# Mutating a nanobody against a dynein light chain

The target is a dynein light chain from an unclassified Amoebophrya.

Target sequence: MASKALPANIKKAMQKALVKTTDMSPEQEQEVVDCIVGVIDKQTGPEGLNIEPAAKAIKDALDKSYGAQWHCIMGKGFSYDVTAQTGSLMFVFYQGEIAVLVFKC

Starting nanobody, numbered sequentially along the chain: QVQLVESGGGLVQPGRSLRLSCAASGYLFSFIYMAWYRQAPGKQRELVASIIGEDRLHYADSVKGRFTISRDNGKNTVYLQMNSLKPEDTAVYYCNVSANFYWGQGTQVTVSS

Here is the predicted structure of the unmutated complex.
Amino acid sequence: MASKALPANIKKAMQKALVKTTDMSPEQEQEVVDCIVGVIDKQTGPEGLNIEPAAKAIKDALDKSYGAQWHCIMGKGFSYDVTAQTGSLMFVFYQGEIAVLVFKC
Amino acid sequence: QVQLVESGGGLVQPGRSLRLSCAASGYLFSFIYMAWYRQAPGKQRELVASIIGEDRLHYADSVKGRFTISRDNGKNTVYLQMNSLKPEDTAVYYCNVSANFYWGQGTQVTVSS
């Protein structure tokens, strides 16, 4: 949960993403949210966002930062039921529209 | 539900200006990607201009120097200032946001003598 007095840059990042479900620590949650948002922002070009390359880019970034065997699923909303390594699951909505599920297994 | 409403189209003579607006409602976040596309009869839809964040701007070659995209995050609105209009700019103009998921219904721009 965000702190009572948020710096402006953190407040703007939280405006880009809403974490629906996670079992990550607060510190890892923030790091993973920043990674997801940063990759999507970087992957957004003149004609918008291609979701398939974005999902691969998110998975690759997480593999590099936190070890292999990450999975990333993206779409305009979906349900899921997965078994994930404890502490590795996040379901987040980017700008309220793009659902992103990441986890290790 | 996100709704996008374009306005500002119309019939104008060549050389004149129009300013298009697209206001979003039902959306709680600031848009990262906002864009204008256009589609002339019998043609494929084409990108006219896009703005990513505050300062990553892109323009089609055919409109560079004549059109300016801008945004007002306080109103969740994107604008297209269209100067020196030509008959070739005649099209339905569409606003697009949020990773290409949301499109407006379009506003007609007609440039004719």

All structures and outcomes here are computed from models of the binding interface rather than measured.

## Trial 1: S30N+S98T

Two serines change, in CDR1 and CDR3; their contacts are unknown because the starting nanobody cannot be placed reliably. The binder ends up with better predicted binding, and this variant becomes the incumbent. The Asn30 backbone hydrogen-bonds to target Gln95, and Thr98 rests against target Ile98. Threonine's extra methyl may suit that hydrophobic neighbour, but either mutation could be responsible.

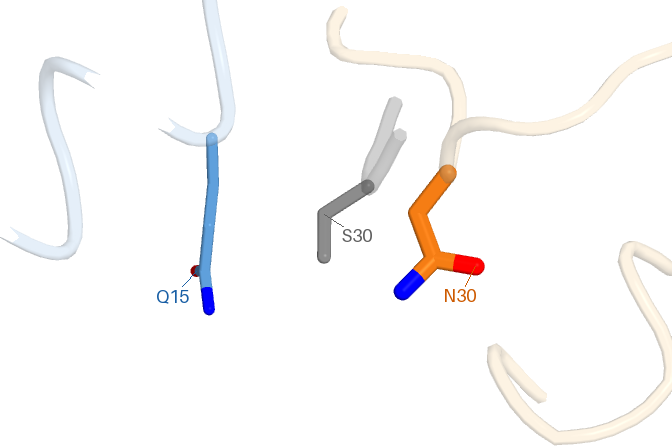
S30N near target Gln15, with the old side chain gray, the new one orange and the target blue. Throughout, dashed lines are the polar contacts of just the one model drawn; only those that persist from model to model count as bonds in the text.

## Trial 2: Y27V+T98R

In CDR1, Tyr27 lies against target Gln95 and Glu97 and hydrogen-bonds to the Gln95 backbone; Thr98 touches target Ile98. Predicted binding strongly favors the incumbent. The variant has no dependable placement, perhaps because valine lacks tyrosine's reach or arginine is too large for threonine's spot.

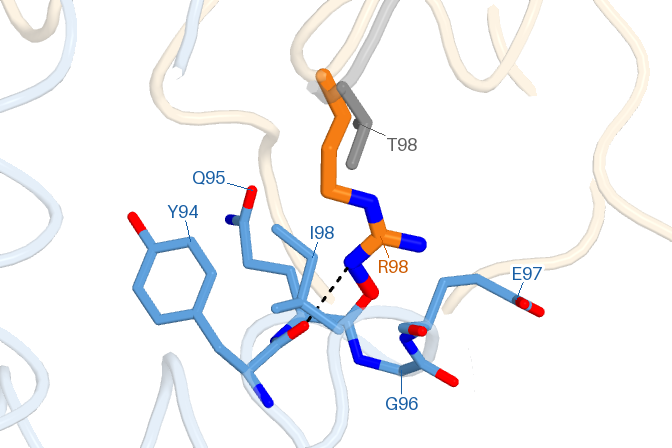
T98R beside target residues Tyr94 through Ile98.

## Trial 3: Y27D+S50G

Tyr27 changes again, alongside CDR2's Ser50, which touches target Pro46 and hydrogen-bonds to its backbone. One would expect this variant to bind far more weakly than the incumbent. No clear complex emerges. Glycine removes a bonding hydroxyl, and aspartate may be repelled by target Glu97.

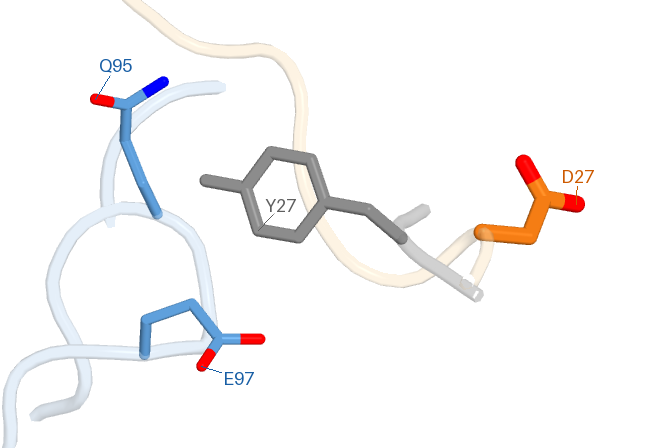
Y27D overlaid on the incumbent's pose, with target Gln95 and Glu97.

## Trial 4: Y27F+F101Y

Tyr27 gives up its hydroxyl, while CDR3's Phe101, nestled among target Ile51, Gly75, Lys76 and Ile98, gains one. The pair produces looser predicted binding than the incumbent, and the docking is uncertain. The cost could be a lost bond to target Gln95, a polar group pushed among isoleucines, or both.

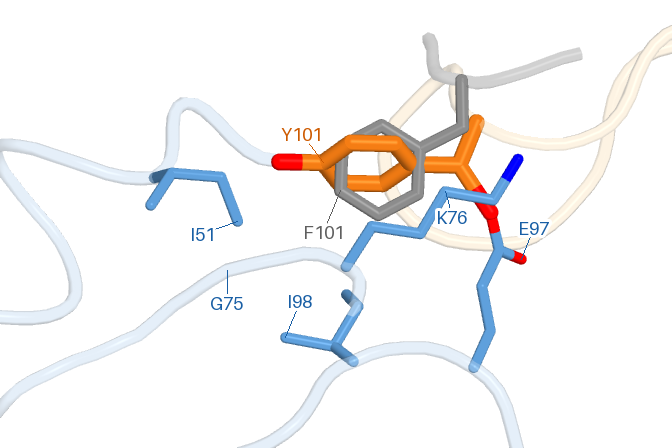
F101Y among target Ile51, Gly75, Lys76, Glu97 and Ile98.

## Trial 5: R56K

Arg56 in CDR2 hydrogen-bonds to the backbone of target Thr44. The model suggests that lysine loosens binding relative to the incumbent and leaves the orientation unresolved. Since the charge is preserved, arginine's reach or hydrogen-bonding geometry probably matters in this design.

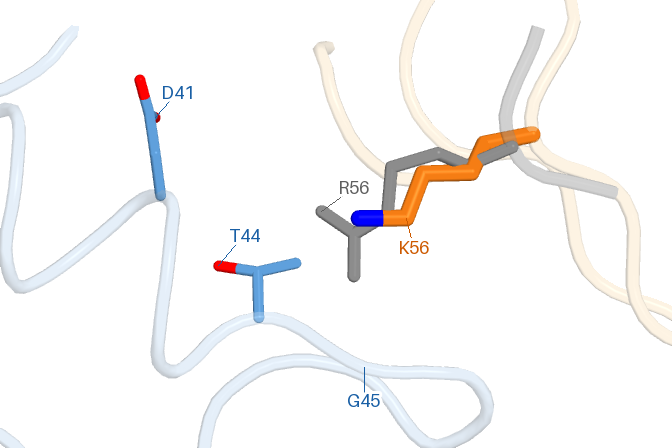
R56K near target Asp41, Thr44 and Gly45.

## Trial 6: S50P+R56K

The binder's Ser50 and Arg56 bond to the backbone of one target loop, at Pro46 and Thr44 respectively. With both replaced, predicted binding ends up far worse than the incumbent's, without a trustworthy pose. The drop exceeds that for R56K alone, so proline likely adds harm by removing the hydroxyl or distorting the binder's backbone.

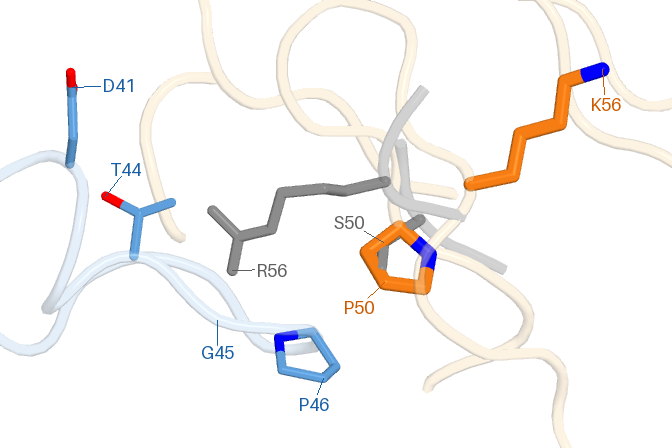
S50P+R56K overlaid on the incumbent's pose, with target Asp41, Thr44, Gly45 and Pro46.

## Trial 7: R56N+T98H

These mutations replace Arg56, bonded to target Thr44, and Thr98, against target Ile98. The incumbent holds a large predicted advantage. The variant's contacts cannot be assigned, but asparagine may fall short of the target loop, and histidine may be too bulky.

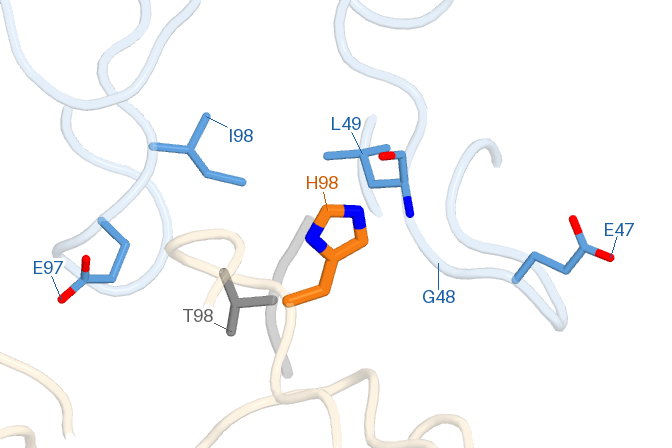
T98H overlaid on the incumbent's pose, with target Glu47 through Leu49, Glu97 and Ile98.

## Trial 8: F101R

Phe101 alone changes, where its ring meets target Ile51, Gly75, Lys76 and Ile98. One would expect much weaker binding than the incumbent's. The model settles on no firm arrangement, plausibly because a positive charge suits neither the isoleucines nor the nearby lysine.

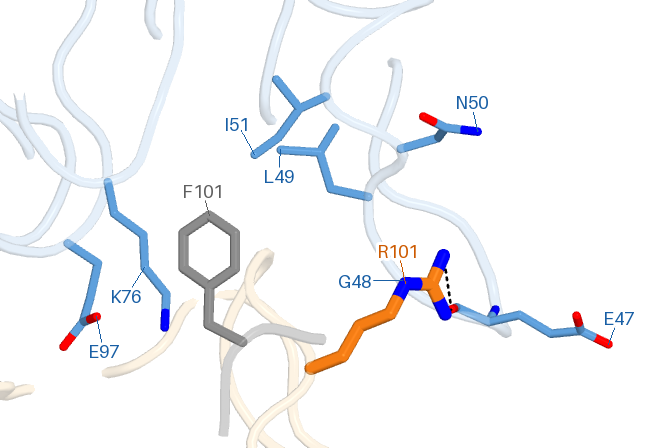
F101R with target Glu47 through Ile51, Lys76 and Glu97.

## Trial 9: F29Y+A99I

Phe29 in CDR1 contacts target Gln15, Gln95 and Gly96; Ala99 in CDR3 contacts target Leu49, Ile51 and Ile98. Together the mutations produce looser computed binding than the incumbent, with an uncertain pose. Isoleucine may overfill the space around alanine despite its hydrophobic lining, though this trial cannot separate the two changes.

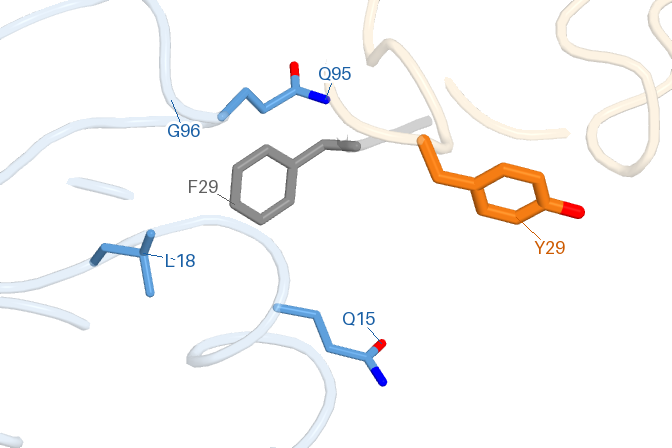
F29Y overlaid on the incumbent's pose, with target Gln15, Leu18, Gln95 and Gly96.

## Trial 10: H58V+A99W

His58 in CDR2 leans on target Pro46, and Ala99 sits in the hydrophobic cluster just described. Modelling suggests that the pair greatly loosens binding against the incumbent. No convincing complex forms. Tryptophan may crowd the cluster, while valine may cover the proline less well than a flat ring does.

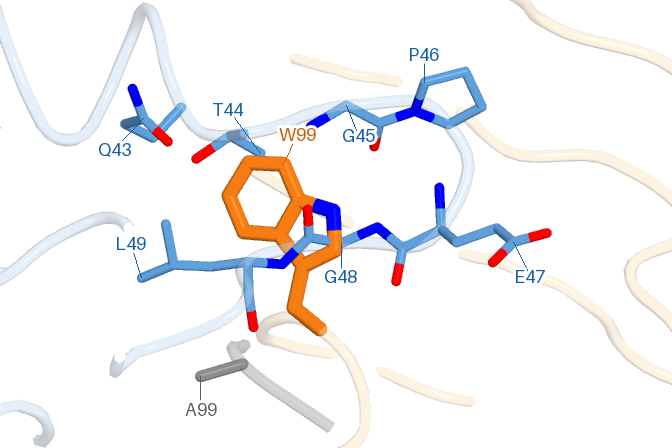
A99W overlaid on the incumbent's pose, with target Gln43 through Leu49.

## Trial 11: F101L

Leucine replaces the Phe101 ring that spans target Ile51, Gly75, Lys76 and Ile98. The binder is predicted to bind worse than the incumbent, and its placement is doubtful. The penalty is milder than arginine's, suggesting that hydrophobicity helps but the ring's size and shape also count.

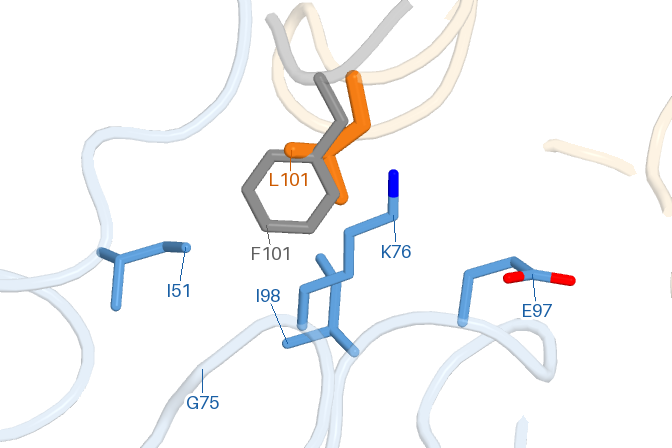
F101L among target Ile51, Gly75, Lys76, Glu97 and Ile98.

## Trial 12: F29Y+I32Y

Both sites are in CDR1. Phe29 touches target Gln15, Gln95 and Gly96, while Ile32 lies against target Gln95 and bonds to it through its own backbone. Predicted binding strongly favors the variant, which becomes the incumbent.

Tyr32 keeps the backbone bond and reaches target Asp41 and Thr44; Tyr29 retains target Gln15 and Gln95. Elsewhere, Phe31 meets target Gln95, and Thr98 gains contact with target Tyr94 and a backbone-to-backbone hydrogen bond with target Leu49. The binder's Tyr27, Ser50 and Ala99 lose their packing against target Glu97, Pro46 and Leu49, respectively. The longer side chain at position 32 may help reseat the nanobody, although neither mutation is tested alone.

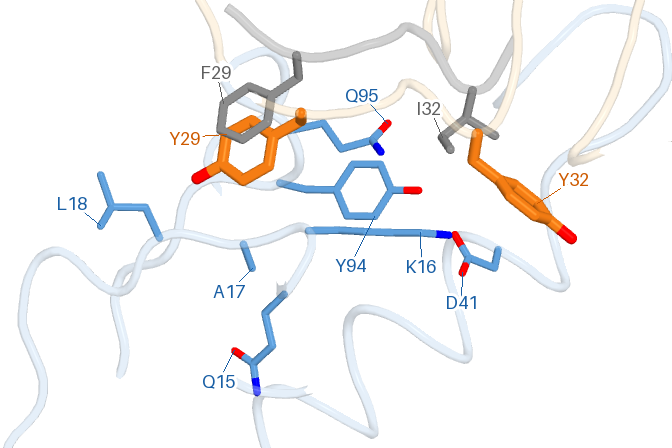
F29Y+I32Y with target Gln15 through Leu18, Asp41, Tyr94 and Gln95.

## Trial 13: Y29S+N100Y

Tyr29 rests on target Gln15 and Gln95, and CDR3's Asn100 hydrogen-bonds to the backbone of target Glu47. One would expect the variant to bind far more weakly than the new incumbent. Ser29 makes no lasting contact, Tyr100 only grazes target Glu47 and Leu49, and Thr98 loses its backbone bond with target Leu49. Fresh packing of Leu28 on target Gln95 and Ser50 on target Pro46 apparently cannot compensate.

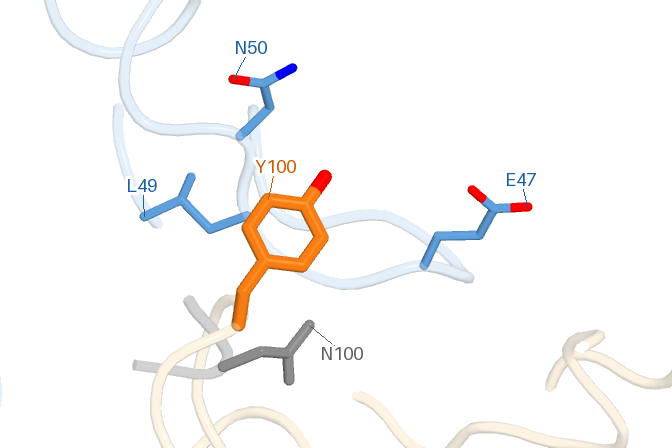
N100Y beside target Glu47, Leu49 and Asn50.

## Trial 14: Y102F

Tyr102 in CDR3 lies against target Glu97. Removing its hydroxyl produces tighter predicted binding, and the variant takes over as incumbent. Phe102 touches both Glu97 and Lys76 of the target. That glutamate also gains packing from the binder's Val97 and hydrogen bonds from the Thr98 and Asn100 backbones, while framework Leu47 leaves target Pro46. The less polar ring probably sits better along the lysine's aliphatic stem, letting CDR3 settle around the glutamate.

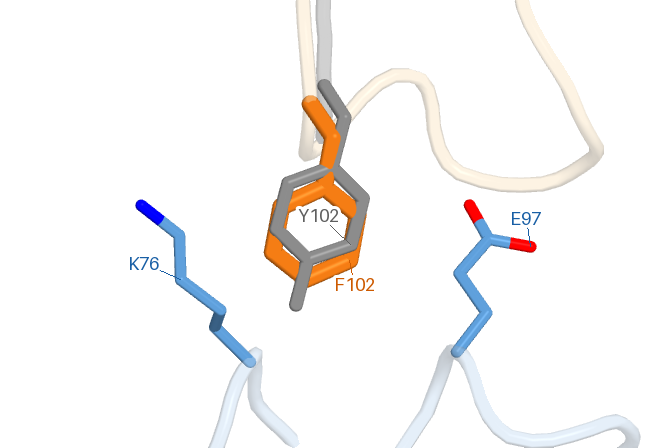
Y102F beside target Lys76 and Glu97.

## Trial 15: Y33V+T98I

Tyr33 in CDR1 covers target Thr44, Pro46, Glu47 and Gly48, bonding to the Pro46 and Gly48 backbones. Thr98 touches target Leu49, Tyr94 and Ile98, with backbone bonds to target Leu49 and Glu97 and a side-chain bond to the latter. Predicted binding ends up far worse than the incumbent's, with no reliable docking. Each mutation removes a bonding hydroxyl, and valine also sacrifices a broad ring, so either could explain the loss.

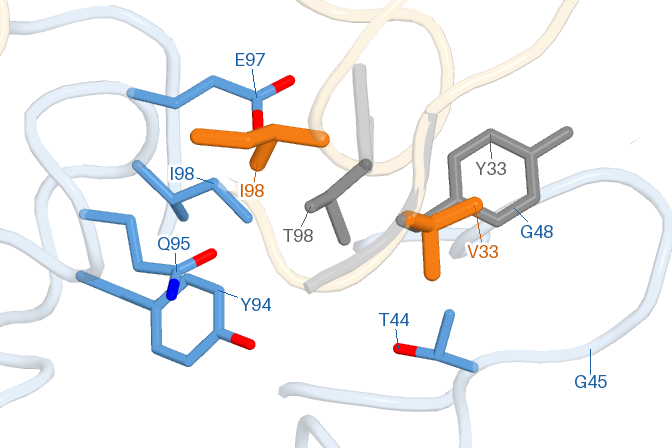
Y33V+T98I overlaid on the incumbent's pose, with target residues including Thr44, Gly48, Tyr94, Glu97 and Ile98.

## Trial 16: Y33F+F101M

Tyr33 bonds to the target's Pro46 and Gly48, and Phe101 now contacts target Glu97 as well as its earlier partners. The predicted advantage goes to the incumbent by a wide margin. The variant's pose is unresolved; it may miss the hydroxyl at position 33, the rigid ring at 101, or both.

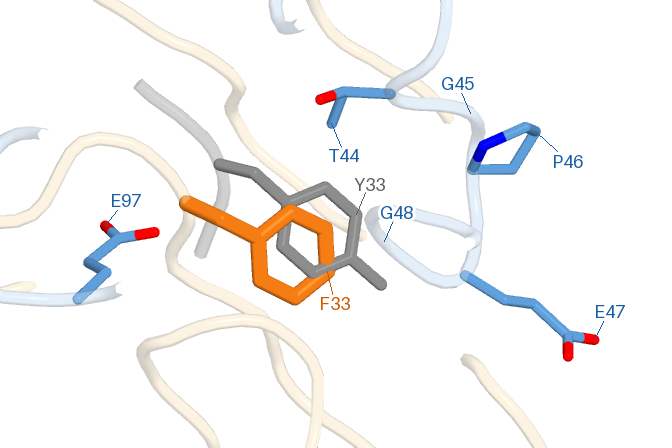
Y33F with target Thr44 through Gly48 and Glu97.

## Trial 17: Y32I+A99S

Tyr32 now touches target Lys16, Asp41 and Thr44, with its backbone bonded to target Gln95. Ala99 touches target Ile98, with its backbone bonded to target Glu97. One would expect much weaker binding than the incumbent's.

Ile32 keeps its backbone bond and target Lys16, but trades target Asp41 and Thr44 for Tyr94 and Gln95. Ser99 turns to target Leu49, bonding to its backbone. The binder regains contacts with target Thr44 and Pro46 elsewhere, yet Phe31, Val97 and Thr98 lose packing on target Gln95, Glu97 and Leu49, respectively. This fits a role for Tyr32 in seating the nanobody, though the polar serine may contribute.

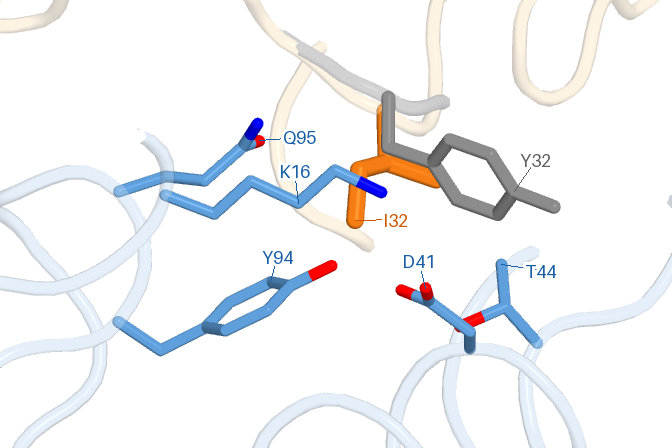
Y32I with target Lys16, Asp41, Thr44, Tyr94 and Gln95.

## Trial 18: F31Y+R56L

Phe31 in CDR1 rests on target Gln95, while Arg56 now only brushes target Thr44 and Gly45. The model suggests that the pair greatly loosens binding relative to the incumbent, leaving no well-defined complex. These modest contacts do not explain so large a loss.

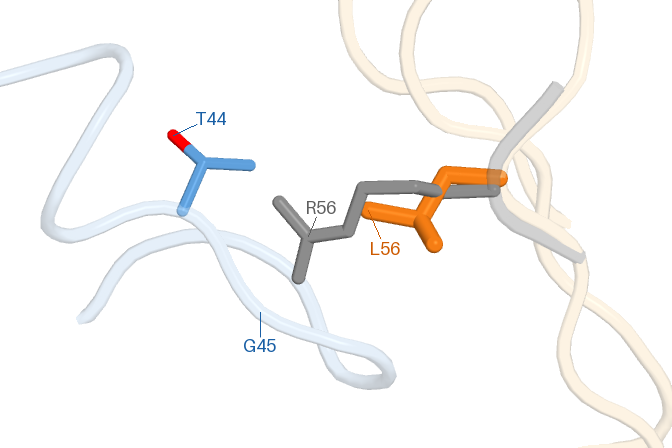
R56L overlaid on the incumbent's pose, with target Thr44 and Gly45.

## What this target wants from a binder

The best design is that of trial 14, carrying F29Y+S30N+I32Y+S98T+Y102F. It has a confidently modelled interface and is predicted to bind far better than the start.

Final sequence: QVQLVESGGGLVQPGRSLRLSCAASGYLYNFYYMAWYRQAPGKQRELVASIIGEDRLHYADSVKGRFTISRDNGKNTVYLQMNSLKPEDTAVYYCNVTANFFWGQGTQVTVSS

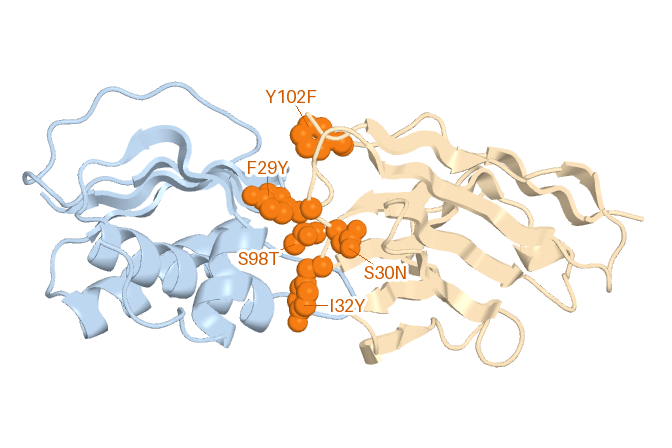
The final complex, with the target pale blue, the binder pale orange and the side chains that differ from the start as orange spheres.

The predictions favor a binder that grips two target stretches, Thr44 to Leu49 and Tyr94 to Ile98. In CDR1, they favor tyrosine at 32, reaching target Lys16, Asp41 and Thr44, and tyrosine at 33, bonding to the target loop's backbone. The binder's Tyr27, Asn30 and Phe31 gather around target Gln95, while Ser50 and His58 offer a small hydroxyl and a ring to target Pro46. Tyr29 is carried along but has no clear final contact.

In CDR3, they favor small residues, Thr98 and Ala99, whose backbones join that of Asn100 in bonding to target Glu97, followed by phenylalanines at 101 and 102.

Single mutations argue against arginine or leucine at binder position 101, a hydroxyl at 102 and, in the earlier interface, lysine at 56. Paired mutations suggest, less directly, avoiding bulk at 98 and 99, smaller side chains in place of the CDR1 aromatics, and loss of the hydroxyls at 33, 50 and 98.